# Reading the interface of a minibinder for KhpA

Target sequence, the RNA-binding protein KhpA from Bacillota: MNEPVPSGARALLVLLLSNLVDHPDAVRVLEQERSGAVIFRVSVHPEDVGKVVGRGGRIVKAIRNLVRAAASQEGRRAMVEVGSP

Starting design, a 90-residue minibinder: EEELEGLRVRIYIAETPEGPFYVFELEQEVDGVYKEMVAEIKVNEEKPLSEEELRKLLEAFLIIFEAAVERALRIAERRRREEGGEEEEQ

Co-folded model of the target and the binder:
Amino acid sequence: MNEPVPSGARALLVLLLSNLVDHPDAVRVLEQERSGAVIFRVSVHPEDVGKVVGRGGRIVKAIRNLVRAAASQEGRRAMVEVGSP
Amino acid sequence: EEELEGLRVRIYIAETPEGPFYVFELEQEVDGVYKEMVAEIKVNEEKPLSEEELRKLLEAFLIIFEAAVERALRIAERRRREEGGEEEEQ
């Protein structure tokens, strides 16, 4: 069984989010393949959206960089979409 | 490496049954609050990350870790204000 991409990049994304949010039980990460890339669609509790986005979007930009690199090491292109950033 | 403010950063490659992984260990102790984040990224041995790419990733991890530490500090302050709070020395 070889599942490096789903457990690797997704696991990293979940780790990052869990360190930022107050409501980890509301965190949802959906994977969707589109045009040769994987899209991680992130949903969090409304009170946590600002924590995930950060001032000027600096947190969500950091998340995107990290997840993109992790997926790239697994041979995949990845994008992260957070509701409403 | 920024240990002067209680911050410690380590980046290394760990061998696992699934192959090598980059490991980013970030930890900090500030105002009696300790926070740690350990993250792993699989190594693609055919196209490993360059030093520049690793530096950019560290910067991104630090941005997120700083926010996590700030959150932990706010929680600890709230607990202290209510009833002395829960204090953990780890």

The site on KhpA is mostly helical. Its nonpolar residues include Leu12, Leu16, Leu20, Ala62, Ile63, Leu66, Ala69 and Ala70, and its polar ones include Asn19, Asp22, Arg58, Asn65, Gln73 and Glu74. The binder meets it with its first helix, its third strand and the loop between them.

All structures here are computed, so every effect on binding is a prediction, not a measurement. Replacements are made in the binder, and each design is compared with the parent, the best design up to that point.

## 1. Should p.Val38Phe go into the affinity-maturation round?

It is optional, since predicted binding is about the same. Binder Val38, in the third strand, only grazes target Leu15, and the larger phenylalanine does no more. The starting design remains the parent.

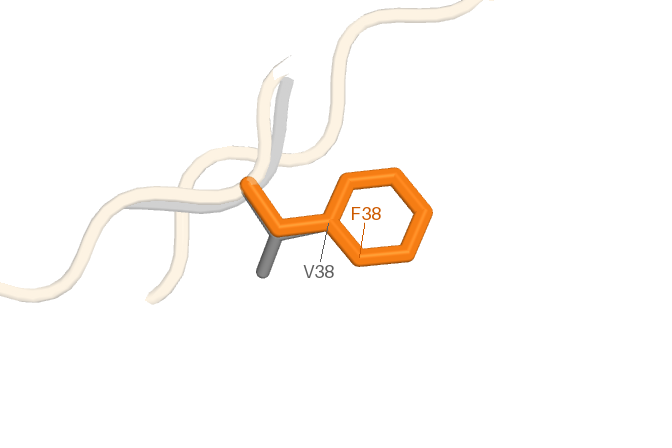
Close-up of p.Val38Phe, with the old side chain gray and the new one orange; target residues, blue in these close-ups, are too distant to appear here. Throughout, dashed lines are the polar contacts of just the one model drawn; a bond that most other predictions lack is treated as absent in the text.

## 2. Is p.Leu57Met likely to gain or lose affinity?

Likely neither; predicted affinity holds, and the parent stays. Binder Leu57, in the first helix, rests against target Leu66 and Ala69. Methionine keeps both contacts, as suits a nonpolar side chain of similar size. Binder Tyr22 also settles against target Gln73, with no evident benefit.

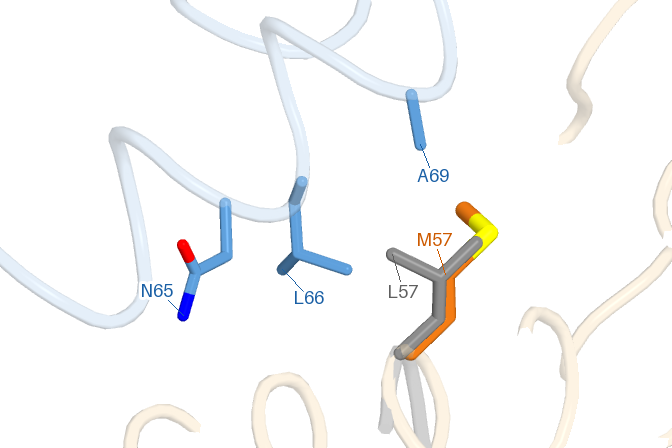
Close-up of p.Leu57Met with target Asn65, Leu66 and Ala69.

## 3. Would p.Glu36Leu/p.Ala60Val/p.Phe61Leu/p.Arg71Met be a step backward?

Yes, predicted binding worsens sharply. The binder shifts on the target. Its Phe61 lay against target Leu12, Leu16 and Leu66, whereas Leu61 finds no steady partner. Binder residue 71 gives up a hydrogen bond to the target's Val21 backbone and a salt bridge to Asp22, landing on Val67 and Ala71 instead.

Binder residue 60 moves from target Ala62 and Leu66 to Val52, and residue 36 brushes target Val80 instead of Asn19. Binder Ile63 and Glu66 lose contacts too. Removing the aromatic ring may unseat the helix, but no single replacement can be blamed.

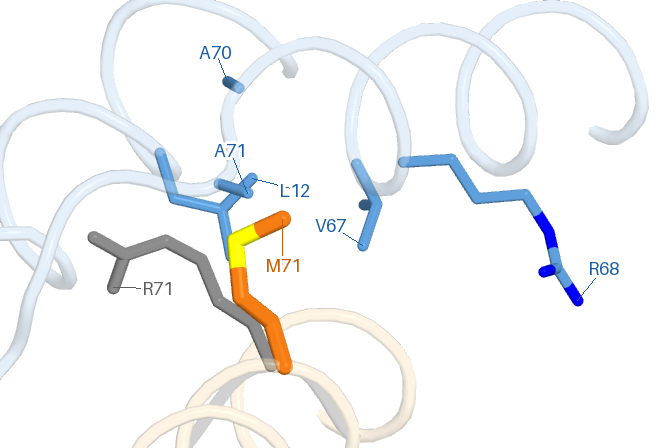
Close-up of p.Arg71Met with target Leu12, Val67, Arg68, Ala70 and Ala71, the old binder superimposed on the new pose.

## 4. Should p.Tyr22Leu/p.Glu36Gln/p.Ile63Ala/p.Glu66Asp be taken forward?

No; the set is predicted to weaken binding. Binder Ile63 leans on target Arg58 and Ala62, which the small alanine hardly reaches. Shortening binder Glu66 to aspartate breaks its salt bridge with target Arg58. In the binder's strands, Leu22 loses tyrosine's faint contact with target Gln73, and Gln36 still skims target Asn19. Thinner coverage around target Arg58 and Ala62 is a plausible cause, though the effects cannot be separated.

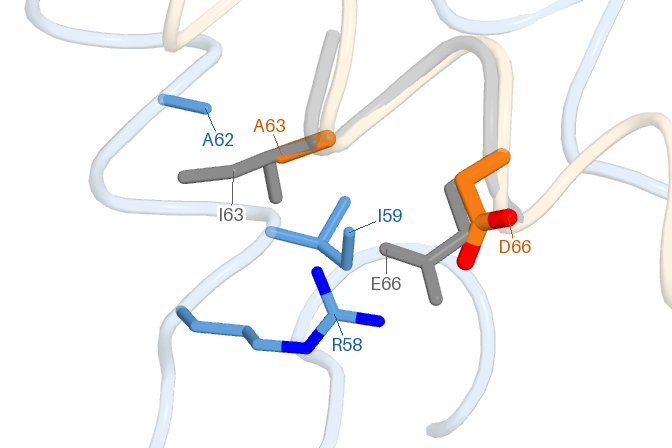
Close-up of p.Ile63Ala/p.Glu66Asp with target Arg58, Ile59 and Ala62.

## 5. Is p.Glu36Asn likely to raise or lower affinity?

Probably neither, as computed affinity barely moves. Both side chains at this binder strand position make only glancing contact with target Asn19, so the negative charge appears dispensable. The parent is kept.

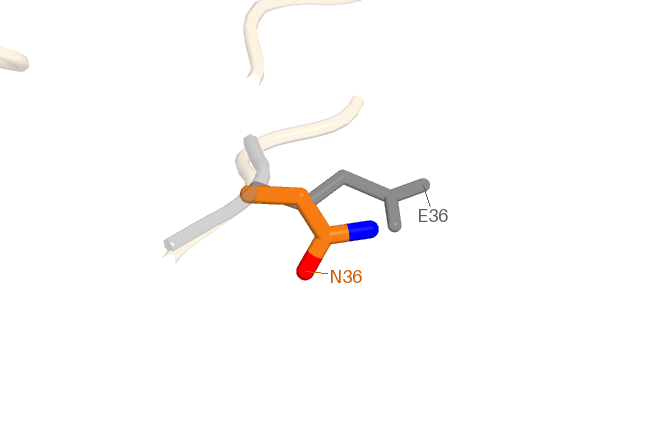
Close-up of p.Glu36Asn, with no target residue near enough to draw.

## 6. Would p.Glu2Asp set this binder back?

No, it is a predicted step forward. Binder residue 2 lies in the N-terminal loop and has no steady target contact as either glutamate or aspartate, so the contacts do not explain the gain. This design becomes the parent.

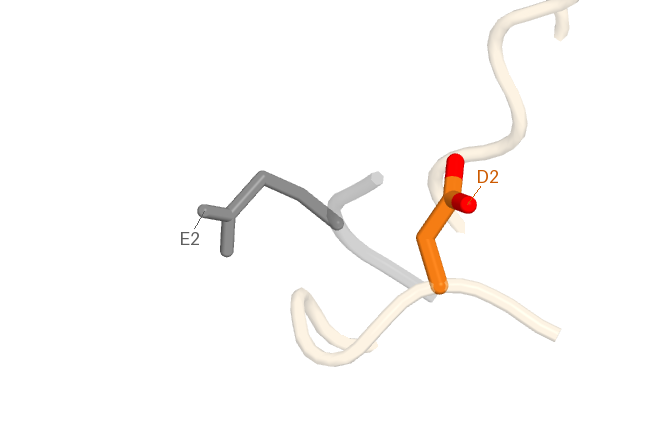
Close-up of p.Glu2Asp, the old binder superimposed on the new pose, with no target residue in range.

## 7. Should p.Lys42Arg join the maturation round?

It is optional; modeled binding is essentially unaffected, and the parent stands. Lysine and arginine are both long and positive, and either lies against target Glu74 from the binder's third strand. Elsewhere, the salt bridge from binder Glu66 to target Arg58 disappears without apparent cost.

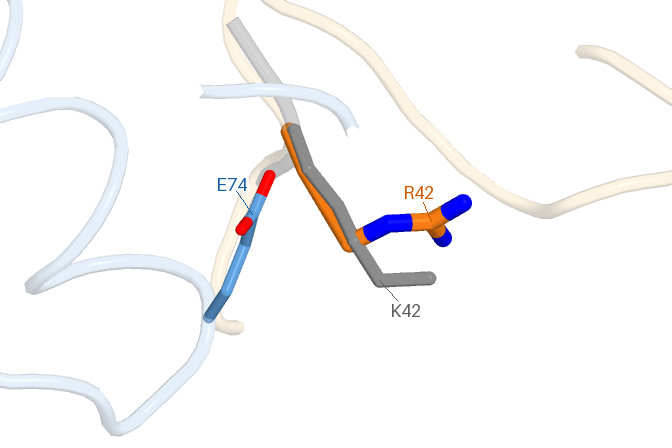
Close-up of p.Lys42Arg with target Glu74.

## 8. Is p.Arg71Lys likely to gain or lose affinity?

Likely neither; predicted affinity stays level. Binder Arg71 touches target Val21 and Asp22, hydrogen bonding to the backbone of the first and forming a salt bridge with the second. Lysine keeps the hydrogen bond and rests on target Leu20, but loses the bridge, which therefore seems unnecessary. The parent retains arginine.

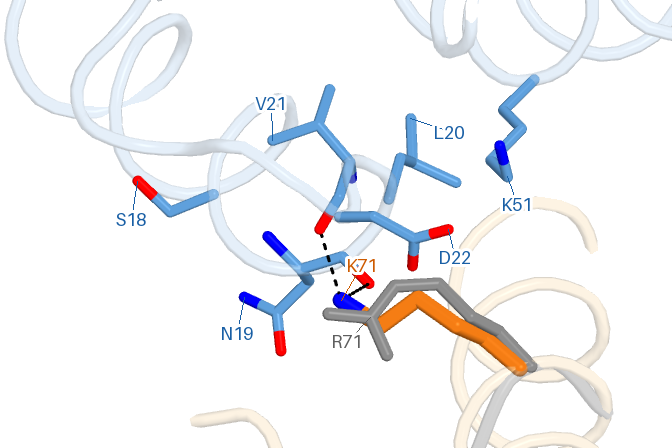
Close-up of p.Arg71Lys with target Ser18, Asn19, Leu20, Val21, Asp22 and Lys51.

## 9. Would p.Leu57Lys be a step backward?

Yes, and a large one in predicted binding. Binder Lys57 still reaches target Ala69 but loses Leu66. The pose shifts, and binder Lys42 parts from target Glu74. Since methionine is tolerated here, the likely problem is placing a charge, which prefers water, against a nonpolar patch.

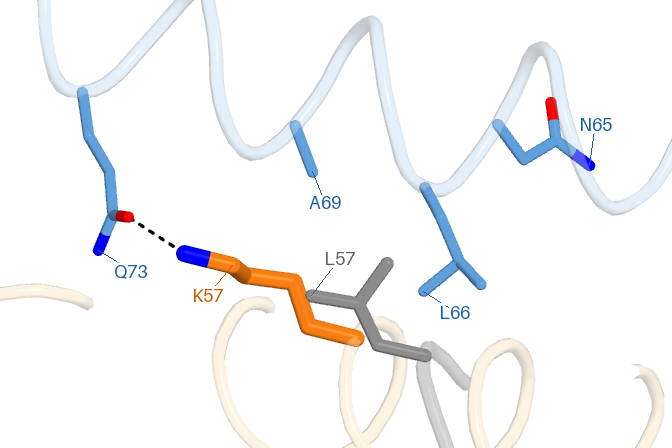
Close-up of p.Leu57Lys with target Asn65, Leu66, Ala69 and Gln73.

## 10. Should p.Tyr22Lys/p.Met37Arg/p.Leu57Ser/p.Arg71Gln go into the next round?

No; predicted binding falls steeply. The binder cannot be placed reliably, so its new contacts are unknown. In the parent, binder Tyr22 grazes target Gln73, Met37 lies against target Asn19, Leu57 covers target Leu66 and Ala69, and Arg71 engages target Val21 and Asp22. A small polar serine at 57 would fit poorly with that position's apparent nonpolar preference, but the other replacements may contribute.

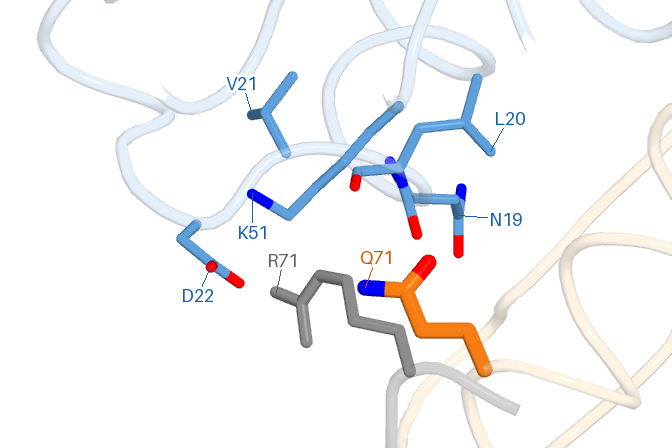
Close-up of p.Arg71Gln with target Asn19, Leu20, Val21, Asp22 and Lys51, the variant superimposed on the earlier design's pose.

## 11. Is p.Asn44Asp likely to strengthen or weaken binding?

Probably neither; predicted binding holds, and the parent is unchanged. With either side chain, this binder loop residue touches target Gln73 and makes a backbone hydrogen bond to it. A bond made through the backbone can survive a side-chain swap, which may explain the tolerance.

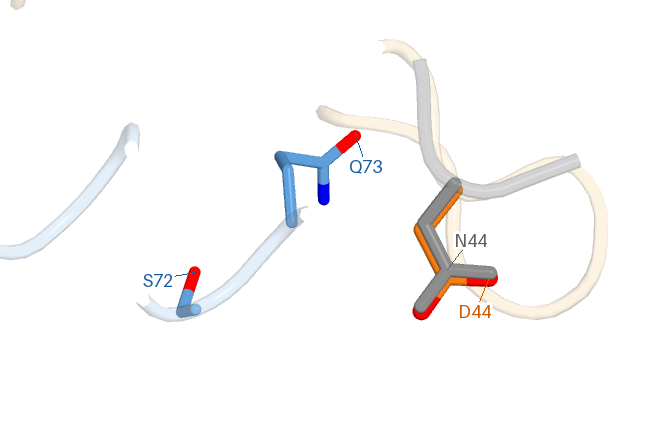
Close-up of p.Asn44Asp with target Ser72 and Gln73.

## 12. Would p.Ala60Ile cost this binder ground?

No, the prediction is more like standing still. Binder Ala60, in the first helix, sits against target Ala62 and Leu66. Isoleucine keeps these contacts and extends to target Asn65, while binder Ile41 loses target Leu12. There seems to be room for bulk but no net reward, so the parent keeps alanine.

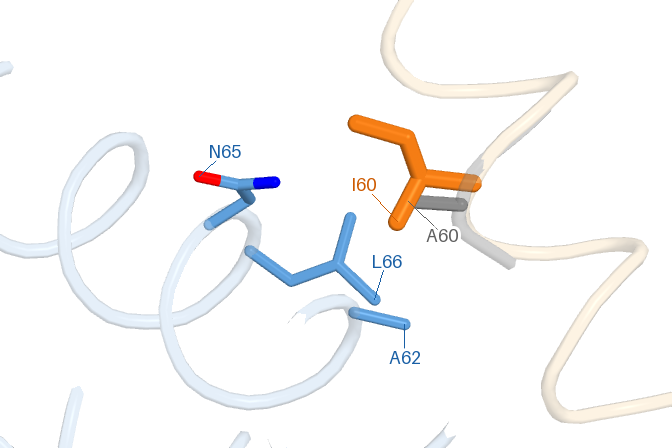
Close-up of p.Ala60Ile with target Ala62, Asn65 and Leu66.

## 13. Should p.Lys47Gln/p.Leu49Trp/p.Phe61Leu/p.Glu66Asp be taken into maturation?

No; together they are predicted to undermine binding. In the binder's loop, Gln47 preserves the backbone hydrogen bond to target Gln73, and Trp49 adds target Ala69 to its Gln73 contact. In the helix, however, Leu61 holds only target Leu66, letting go of Leu12 and Leu16, and Asp66 no longer reaches target Arg58. Binder Lys42 also loses target Glu74. Design 7 sheds the Arg58 bridge harmlessly, so the missing ring is the stronger suspect, though unproven.

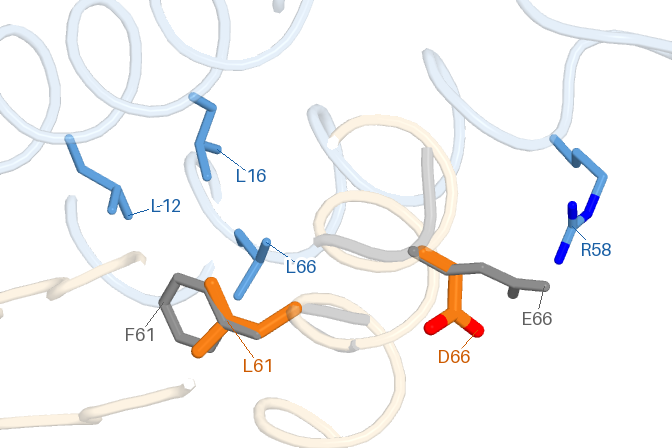
Close-up of p.Phe61Leu/p.Glu66Asp with target Leu12, Leu16, Arg58 and Leu66.

## 14. Is p.Lys42Phe/p.Leu49Pro/p.Leu57Phe/p.Phe61Met likely to gain or lose affinity?

It is predicted to lose affinity. Binder Phe42 and Pro49 maintain the contacts with target Glu74 and Gln73, respectively. But binder Phe57 keeps only target Ala69, and Met61 only target Leu66. Binder Met37 picks up target Leu16, while Ile41 leaves target Gln73. The helix covers the target's leucines less fully, suggesting that shape matters as well as nonpolar character, although no replacement is isolated here.

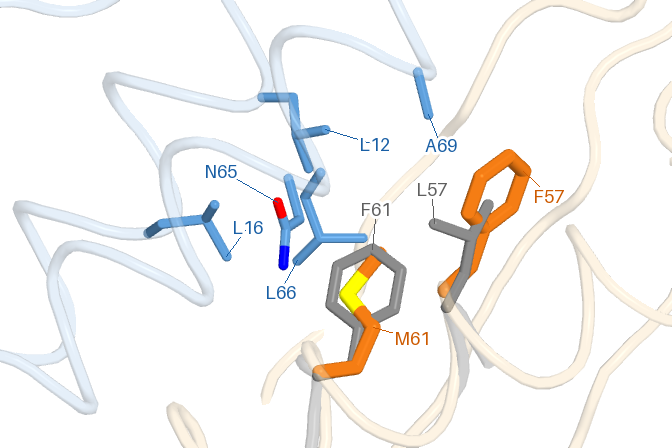
Close-up of p.Leu57Phe/p.Phe61Met with target Leu12, Leu16, Asn65, Leu66 and Ala69.

## 15. Would p.Glu1Ser/p.Glu27Ser/p.Ala60Asp/p.Arg71Lys be a step backward?

No, predicted binding improves. Binder Asp60 keeps alanine's contacts with target Ala62 and Leu66 and adds a hydrogen bond to target Asn65, whose amide suits a carboxylate partner. Binder Lys71 retains the bond to the target's Val21 backbone but drops the Asp22 salt bridge. Binder positions 1 and 27 have no steady target contact before or after.

The new hydrogen bond is an attractive explanation, since p.Arg71Lys alone is neutral, but Asp60 is not tested by itself. All four replacements pass into the new parent.

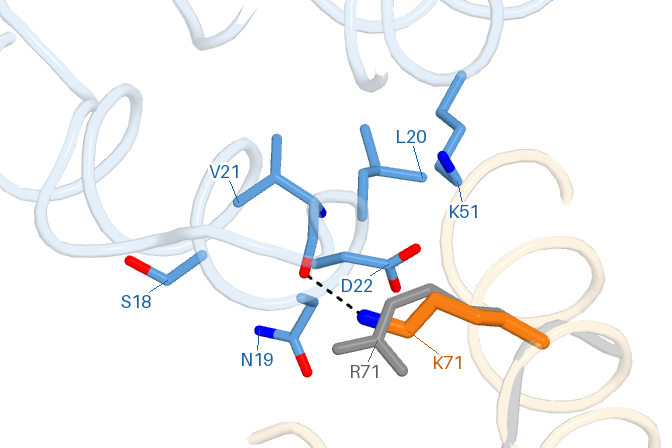
Close-up of p.Arg71Lys with target Ser18, Asn19, Leu20, Val21, Asp22 and Lys51.

## 16. Should p.Tyr22Pro/p.Glu36Asp/p.Ile41Glu/p.Lys71Val be carried forward?

No; predicted binding is much poorer, and modeling yields no trustworthy arrangement of the complex. In the parent, binder Ile41 nestles against target Leu12, Ala70 and Gln73, a largely nonpolar setting ill suited to glutamate. Valine at binder position 71 cannot supply lysine's side-chain hydrogen bond to target Val21. Binder residues 22 and 36 hardly meet the target, but proline at 22 could disrupt the second strand. Any of these effects might contribute.

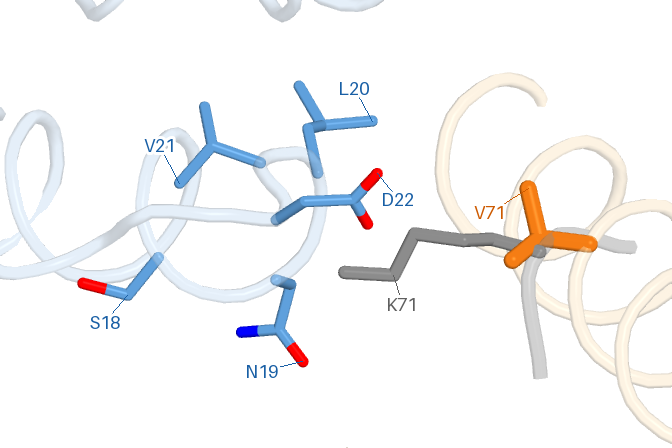
Close-up of p.Lys71Val with target Ser18, Asn19, Leu20, Val21 and Asp22, the variant superimposed on the earlier design's pose.

## 17. Is p.Glu36Pro/p.Glu40Pro/p.Val43Met/p.Asn44Ser likely to raise or lower affinity?

Likely neither; computed affinity is similar, so the parent stays. Binder Pro36 and Met43 brush target Asn19 and Gln73, respectively, as their predecessors do, while Pro40 loses a marginal contact with target Leu12. Binder Ser44 preserves the backbone hydrogen bond to target Gln73. Prolines often disturb strands, yet this combination appears tolerated, perhaps because the main contacts survive.

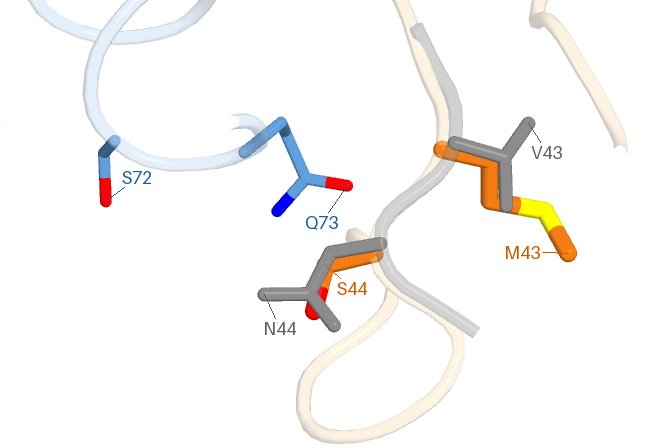
Close-up of p.Val43Met/p.Asn44Ser with target Ser72 and Gln73.

## 18. Would p.Glu66Lys be a setback?

No, predicted binding stays about where it is. Reversing the charge at binder position 66 removes the salt bridge to target Arg58, and lysine finds no other steady partner. The bridge seems to add little, perhaps because water competes for both charges. The parent keeps glutamate.

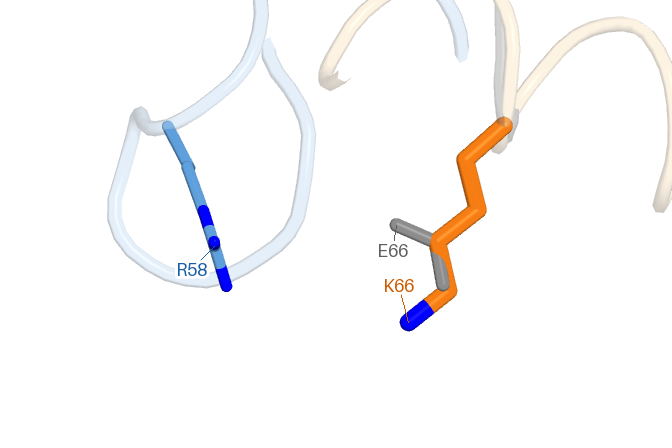
Close-up of p.Glu66Lys with target Arg58.

## 19. Should p.Lys35Gly go into the affinity-maturation round?

It is optional; predicted binding is largely unaffected. Binder Lys35, in the third strand, hydrogen bonds to target Asn19, and glycine loses that contact entirely. The bond appears expendable, and the parent is retained.

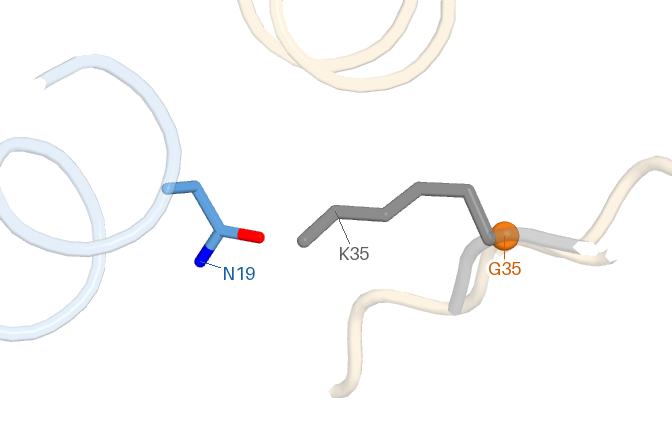
Close-up of p.Lys35Gly with target Asn19.

## Which design is best overall?

Design 15, carrying p.Glu1Ser/p.Glu2Asp/p.Glu27Ser/p.Ala60Asp/p.Arg71Lys, is predicted to bind far better than the starting design, and its interface is modeled with confidence.

Its sequence: SDELEGLRVRIYIAETPEGPFYVFELSQEVDGVYKEMVAEIKVNEEKPLSEEELRKLLEDFLIIFEAAVEKALRIAERRRREEGGEEEEQ

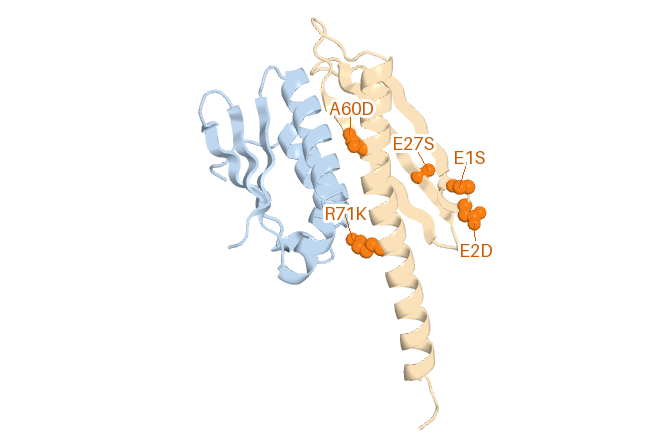
The whole final complex, with the target pale blue, the binder pale orange and side chains that differ from the start shown as orange spheres.

## What does KhpA want from a binder?

The predictions favor close nonpolar coverage of target Leu12, Leu16, Leu66 and Ala69. The clearest evidence is at binder position 57, where leucine or methionine serves and lysine is very costly. Phe61 looks worth keeping, because every design replacing it fares worse, though always alongside other changes. Binder Ile41 and Ile63 have weaker support of the same kind. Binder Ile64, against target Leu16, Leu20, Ala62 and Ile63, completes this surface but is untested.

Around that core, the favored design offers aspartate at binder position 60 to target Asn65, lysine at 71 to the target's Val21 backbone, and backbone hydrogen bonds from binder residues 44 and 47 to target Gln73. Arginine also serves at 71. The salt bridges to target Asp22 and Arg58 and the hydrogen bond to target Asn19 each appear dispensable. The predictions argue against putting a charge at binder position 57 and, less directly, against charging position 41, shrinking 61 or 63, or removing the hydrogen-bond donor at 71.